# Tuning a minibinder against the copper chaperone PCu(A)C

The surface covered here is a stretch of β-strands and neighbouring loops on PCu(A)C, a copper chaperone from an Acetobacteraceae bacterium. It mixes hydrophobic side chains, including methionines, with several acidic residues and an exposed arginine.

Target sequence: MRWAAAGFLAASVAAVPAAAEGAIDVSRAWTPAVGQARVDAPIYMTVTNHGDAPDSLVRVRCPADLADATEKHATDRGEGGTAMREVKSLAVPAGGTVTLAPDGSHLMLLNVREPLREGQTFRCSLVFQKAGTIPVEVRVAPGGAKEAP

The starting binder is a helical protein of 93 residues: DDEAFNFAYMLYQRFGGNVRALRRFLREQGFPELAAAVEPLRRLFRELRRAGVGLHDFAARQRFYEKYRRRLPPEQARRFRAMRERYLRRRRQ

Here is the predicted structure of the unmutated complex.
Amino acid sequence: MRWAAAGFLAASVAAVPAAAEGAIDVSRAWTPAVGQARVDAPIYMTVTNHGDAPDSLVRVRCPADLADATEKHATDRGEGGTAMREVKSLAVPAGGTVTLAPDGSHLMLLNVREPLREGQTFRCSLVFQKAGTIPVEVRVAPGGAKEAP
Amino acid sequence: DDEAFNFAYMLYQRFGGNVRALRRFLREQGFPELAAAVEPLRRLFRELRRAGVGLHDFAARQRFYEKYRRRLPPEQARRFRAMRERYLRRRRQ
Repeated sequence: MRWAAAGFLAASVAAVPAAAEGAIDVSRAWTPAVGQARVDAPIYMTVTNHGDAPDSLVRVRCPADLADATEKHATDRGEGGTAMREVKSLAVPAGGTVTLAPDGSHLMLLNVREPLREGQTFRCSLVFQKAGTIPVEVRVAPGGAKEAP
Repeated sequence: DDEAFNFAYMLYQRFGGNVRALRRFLREQGFPELAAAVEPLRRLFRELRRAGVGLHDFAARQRFYEKYRRRLPPEQARRFRAMRERYLRRRRQ
């Protein structure tokens, strides 16, 4: 609103686009290949919040023909190593970057309907509490990969 | 039956290897017989965690399943499958 008060009402219709609404950037979204249907598969990515207020990922929507459901998992240390638990949201601090990676927090596709083969892509929608819905293209990486392709 | 195996291991990881919490969850979901039988699986699941078998490496999970498939009793595999179907059904709605 303040830029509109900068005396350029002529730019009024080009106004405050969703620039503040576009504060979340999601990049390098990927999943390692899985060789069969009816298993779960993780999704990893990098989420950057360029805004000055915290945000949270509150919902993940992937194609219904891809998997039965999705979950958000945070990781903790548990007995004998890393444990995962389902969470209602994943926080992304103001000005921060959160990396969802092997051995860390991640998204989970439950019960994939077909094998996920290296080189495939698919789209999910990530819903952030402040930023709203962000479409994300997920790339299938080689099986066992620990980094984005 | 690798579906039942993978689901059982996913539940074990969800509870951080806390067998008591896993058994309580299974009782609450209506599988008291499975909750009673979790203790024999505890050693197998500890072996999986020590081997570093993670979610990102499907092939390693399958190799480990092939090595240990006979240690998951068929009756318990069926009950894990039934519980998995119930769990997924709730999530699809």

All structures and binding outcomes below come from computational prediction, not from experiment. Each step modifies the best design so far, the current lead, and is compared with it.

## Step 1: R14N/L55T/R84W

Binder Arg14 only grazes the target's Met84 and Glu86, while Leu55 rests against target Pro42, Met84, His106 and Met108. Binder Arg84 hydrogen bonds to the target's Asn111 and Arg38 backbone.

Replacing all three greatly reduces predicted binding, and no reliable complex emerges. Lost hydrophobic contact and lost hydrogen bonds are both plausible causes, but this step cannot separate them.

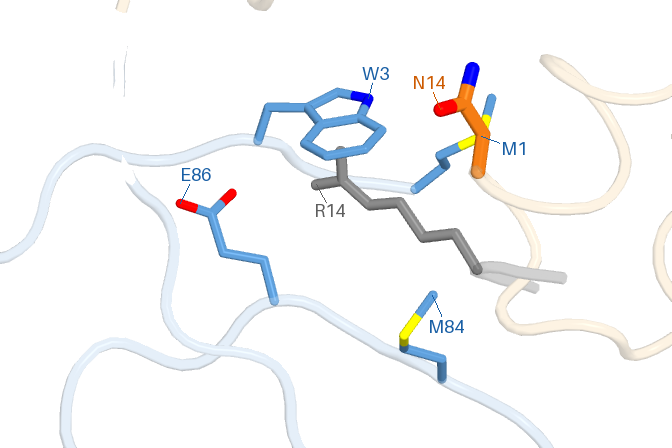
R14N near target Met84 and Glu86, with the old side chain gray, the new one orange and target residues blue. Each close-up shows one of several predicted models, with close polar atoms joined by dashes; a bond that most other predictions lack is treated as absent in the text.

## Step 2: R84V

This time Arg84 in binder helix 5 changes alone, with the same bonds to target Arg38 and Asn111 at stake.

The variant is a far poorer predicted binder, with no dependable pose. Valine is short and cannot donate side-chain hydrogen bonds, which probably leaves both partners unserved.

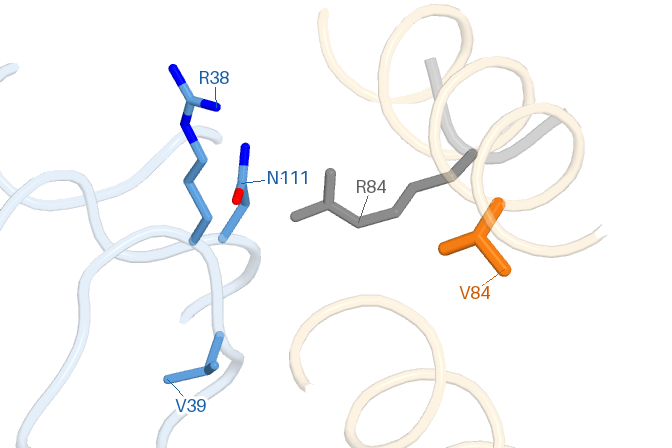
R84V beside target Arg38, Val39 and Asn111.

## Step 3: F58W

Phe58 in binder helix 4 lies against the target loop at Val34, Gly35, Gln36 and Val39.

Predicted binding is essentially unchanged, so phenylalanine stays. Tryptophan keeps all four contacts and adds a hydrogen bond to Gln36. The loop seems to have room for a larger ring without rewarding it.

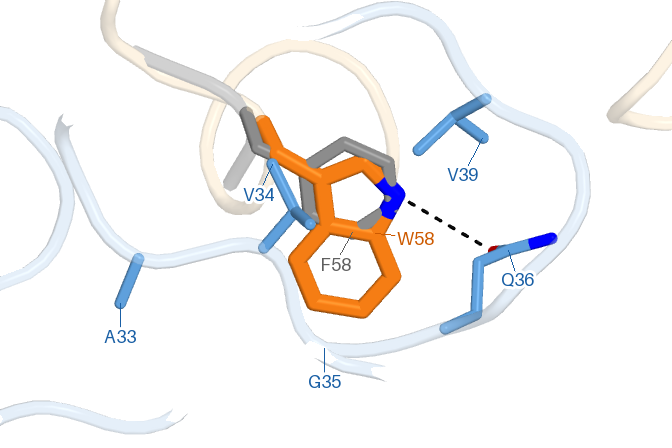
F58W with target Val34, Gly35, Gln36 and Val39.

## Step 4: Y87R

Binder Tyr87, on helix 5, hydrogen bonds to the target's Glu71.

With arginine there, predicted binding drops sharply and the binder has no trustworthy placement. Although arginine can pair with glutamate, binder Arg91 already does so here. The rigid ring may position its hydrogen bond better, or another positive charge may crowd this helix.

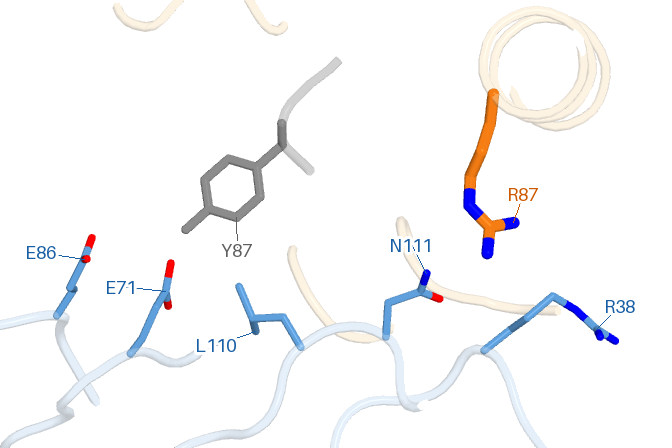
Y87R laid onto the earlier design's pose, near target Glu71, Glu86 and Leu110.

## Step 5: G16Y

Gly16 sits in a binder loop and just brushes target Gly78, Glu79 and Ala83.

Tyrosine makes a much poorer predicted binder, and the complex is no longer modelled convincingly. The loop may need glycine's backbone freedom, or there may be no space for a ring.

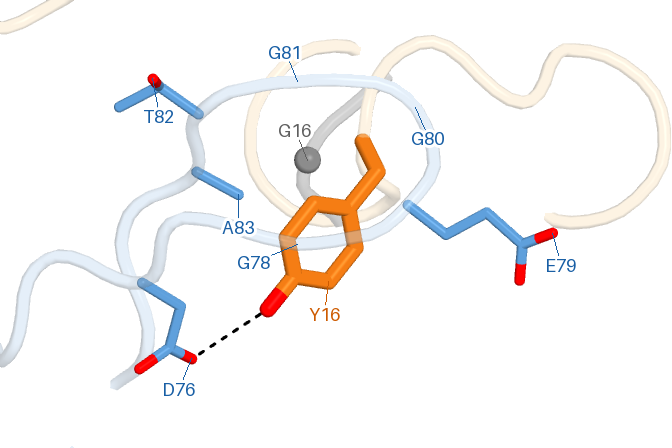
G16Y next to target Gly78, Glu79 and Ala83.

## Step 6: N6Q

Asn6 in binder helix 1 hardly reaches the target's Val39.

Predicted binding is improved, and N6Q enters the current lead. Gln6 now sits against Val39. Its extra methylene probably closes the gap while keeping a neutral amide, and glutamine also tends to suit helices better than asparagine.

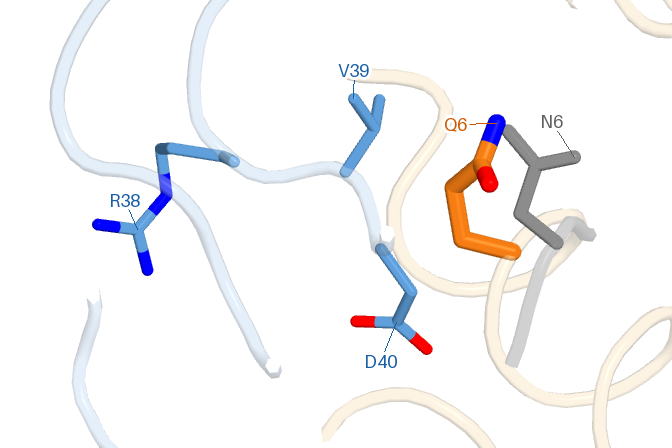
N6Q beside target Arg38, Val39 and Asp40.

## Step 7: H56F

The binder's loop residue His56 contacts target Tyr44, Pro102, Gly144 and Lys146, and shares a backbone hydrogen bond with Gly144.

Predicted binding is about the same, and the replacement is not kept. Phe56 occupies a different patch: target Asp40, Ala41, Pro42, His106 and Met108. Binder Leu55 gives up Pro42 and His106, and Gln6 shifts from Val39 to Asp40. The gains and losses appear to cancel.

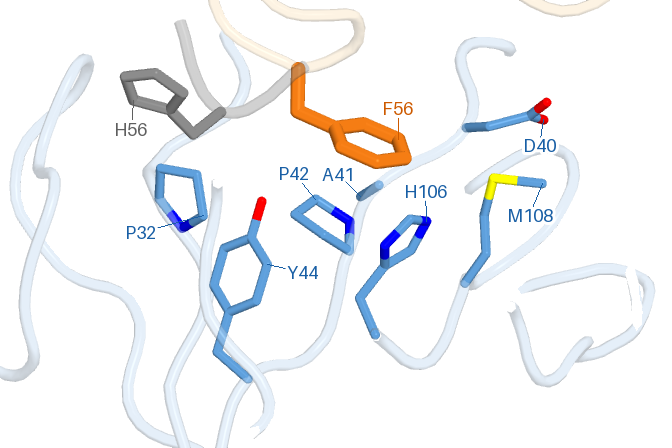
H56F among target Pro42, Tyr44, His106 and Met108.

## Step 8: R84E

Binder Arg84 still bonds to target Asn111 and the Arg38 backbone, although this brings the two arginines' positive charges close.

Glutamate greatly reduces predicted binding and leaves no credible pose. Removing the repulsion is not enough. Like valine, glutamate lacks arginine's reach and hydrogen bond donors, which suggests that those matter more.

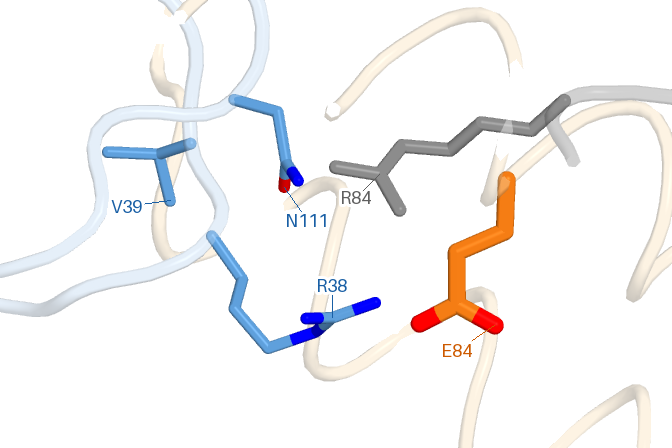
R84E laid onto the earlier design's pose, with target Arg38, Val39 and Asn111.

## Step 9: R14V

In the current lead, Arg14 of binder helix 1 forms salt bridges with target Glu71 and Glu86.

The valine version is a poorer predicted binder. Val14 contacts target His73 and Met84 and makes a backbone hydrogen bond with Met84, but binder Gln13 loses its own hold on that methionine. The new packing probably cannot repay the lost charge pairing.

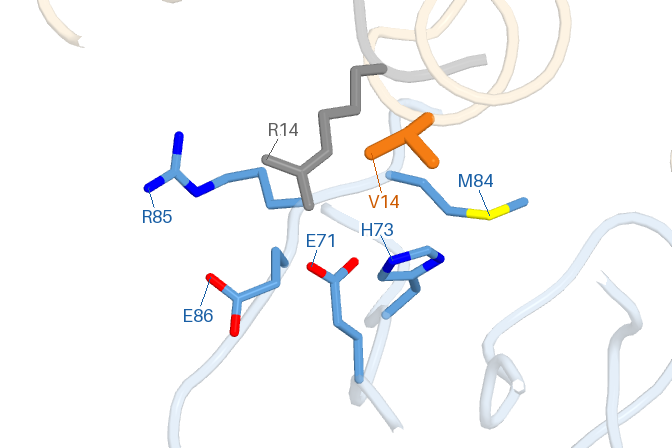
R14V near target Glu71, His73, Met84 and Glu86.

## Step 10: Q6K

Binder Gln6 leans on the target's Val39.

Predicted binding is much reduced with lysine, and no reliable arrangement is found. Lysine is long enough, so the likelier problem is a positive charge near target Arg38 or the loss of the amide.

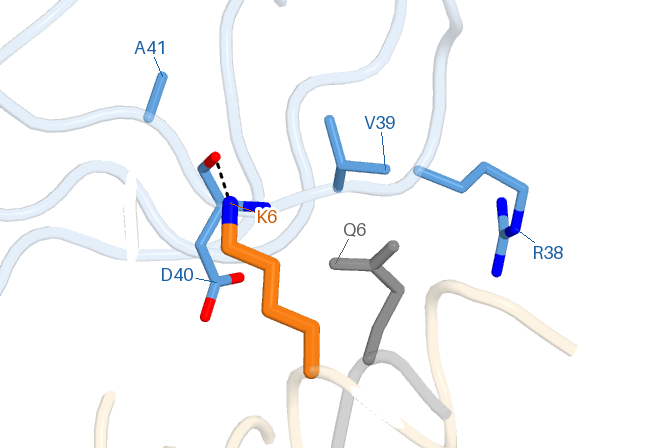
Q6K with target Arg38, Val39, Asp40 and Ala41.

## Step 11: R49T

Arg49 in binder helix 3 hydrogen bonds to the backbone of target Gly80.

Threonine reduces predicted binding. It makes no persistent target contact, and binder Arg61 loses a bond to the target's Asp40 backbone. The missing bonds could contribute, as could threonine's β-branched shape, which helices accommodate poorly.

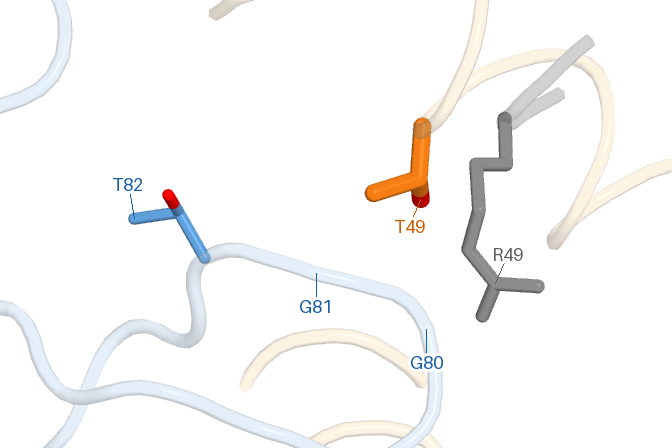
R49T near target Gly80, Gly81 and Thr82.

## Step 12: R14K/H56F/Q62R

Binder Arg14 pairs with target Glu71 and Glu86, His56 lies by target Tyr44, Pro102, Gly144 and Lys146, and Gln62 in helix 4 hydrogen bonds to target Gln36.

The combination is a better predicted binder and becomes the current lead. Phe56 again settles on the patch around target Pro42, His106 and Met108, while Gln6 bonds to the Asp40 backbone. Lys14 only skims its neighbours, and Arg62 has no consistent contact. Since H56F alone made no difference, the replacements may work together, but the contacts do not show how.

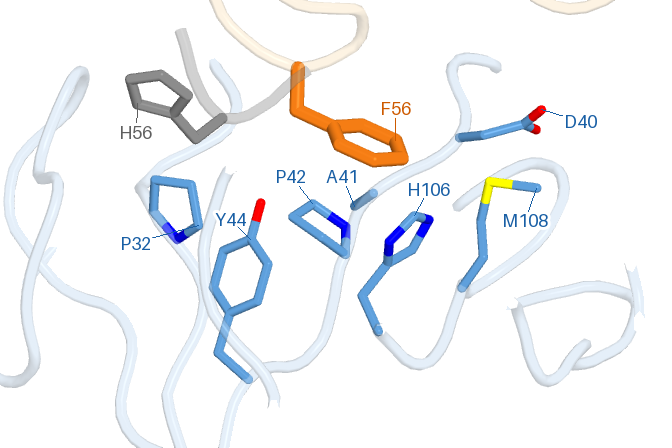
H56F, one of this step's replacements, with target Asp40, Ala41, Pro42, His106 and Met108.

## Step 13: F56H

Binder Phe56, which covers target Asp40, Ala41, Pro42, His106 and Met108, reverts to histidine while Lys14 and Arg62 remain.

Predicted binding is reduced, so phenylalanine stays. His56 remains on Ala41, Pro42 and Met108 and hydrogen bonds to His106, rather than returning to its earlier site. This largely hydrophobic patch seems to prefer the nonpolar ring, although that advantage depends on the rest of the binder, as step 7 shows.

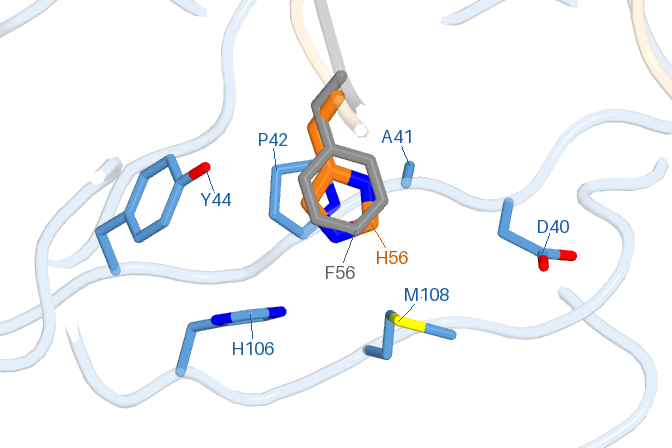
F56H among target Ala41, Pro42, His106 and Met108.

## Step 14: F58H

Binder Phe58 now rests on target Val34 and Val39.

Histidine leaves predicted binding roughly unchanged and is not adopted. It retains Val39 and trades Val34 for a hydrogen bond to the target's Asp40 backbone. Taken with the tryptophan result, this suggests that the position accepts varied aromatic rings.

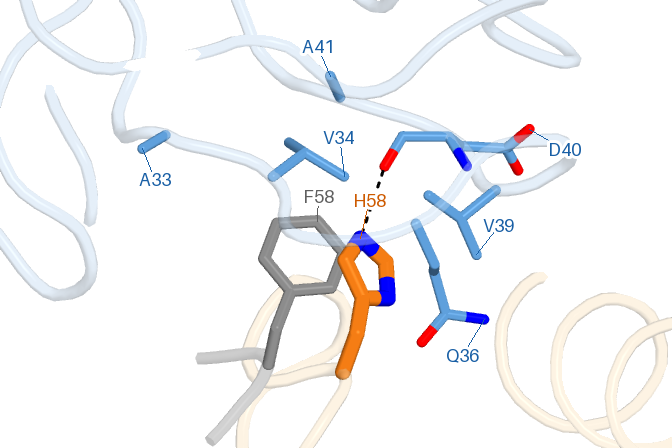
F58H beside target Val34, Val39 and Asp40.

## Step 15: R49L

Binder Arg49 still donates its hydrogen bond to the target's Gly80 backbone.

With leucine, predicted binding is improved, and the replacement is kept. Leu49 scarcely meets Gly80, so the contacts do not explain the gain. Both leucine and threonine give up the hydrogen bond, making it an unlikely explanation for their opposite outcomes. Leucine may instead support helix 3 or the binder's own packing better.

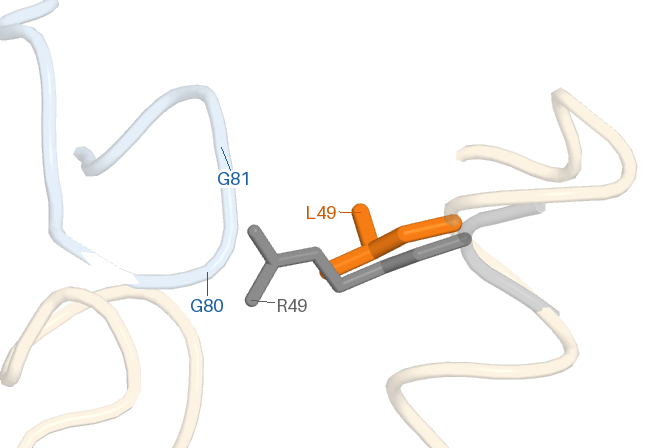
R49L near target Gly80 and Gly81.

## What this target wants

The best design carries N6Q/R14K/R49L/H56F/Q62R and is a far better predicted binder than the start, with a confidently modelled interface.

Final sequence: DDEAFQFAYMLYQKFGGNVRALRRFLREQGFPELAAAVEPLRRLFRELLRAGVGLFDFAARRRFYEKYRRRLPPEQARRFRAMRERYLRRRRQ

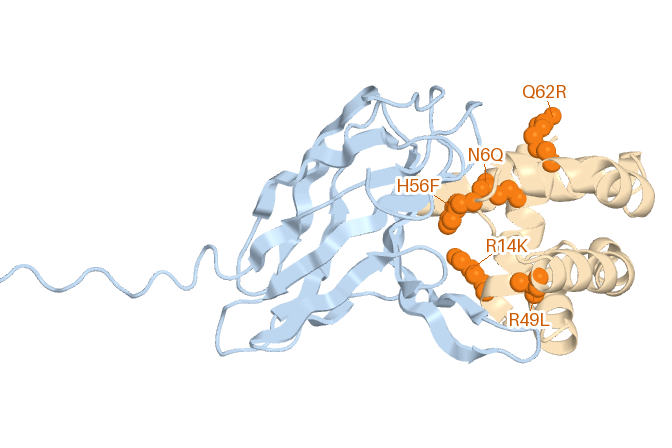
The final complex, with the target pale blue, the binder pale orange and the side chains that differ from the start as orange spheres.

The predictions favor nonpolar cover for the target's Pro42, Met84 and Met108. In the final design, binder Phe56 covers Pro42 and Met108, Met10 joins it on Met108, and Leu55 rests on Met84. Nearby, neutral Gln6 reaches the target's Asp40 backbone, and position 58 tolerates phenylalanine, tryptophan or histidine against Val39.

Around that patch, they favor long side chains that donate hydrogen bonds. Binder Arg84 serves target Asn111 and the Arg38 backbone, and Tyr87 serves Glu71. In the final model, binder Lys14 and Arg91 both pair with target Glu71 and Glu86, Arg92 pairs with Asp68, and Arg62 bonds to Gln36, though none of those four side chains is tested by a lone replacement in this design.

Binder position 16 is best left as glycine, and position 49 does best as leucine despite little target contact. The predictions argue against lysine at 6, valine at 14, tyrosine at 16, threonine at 49, valine or glutamate at 84, and arginine at 87. Even beside this target's acidic residues, extra positive charge is no substitute for a side chain with suitable reach and shape.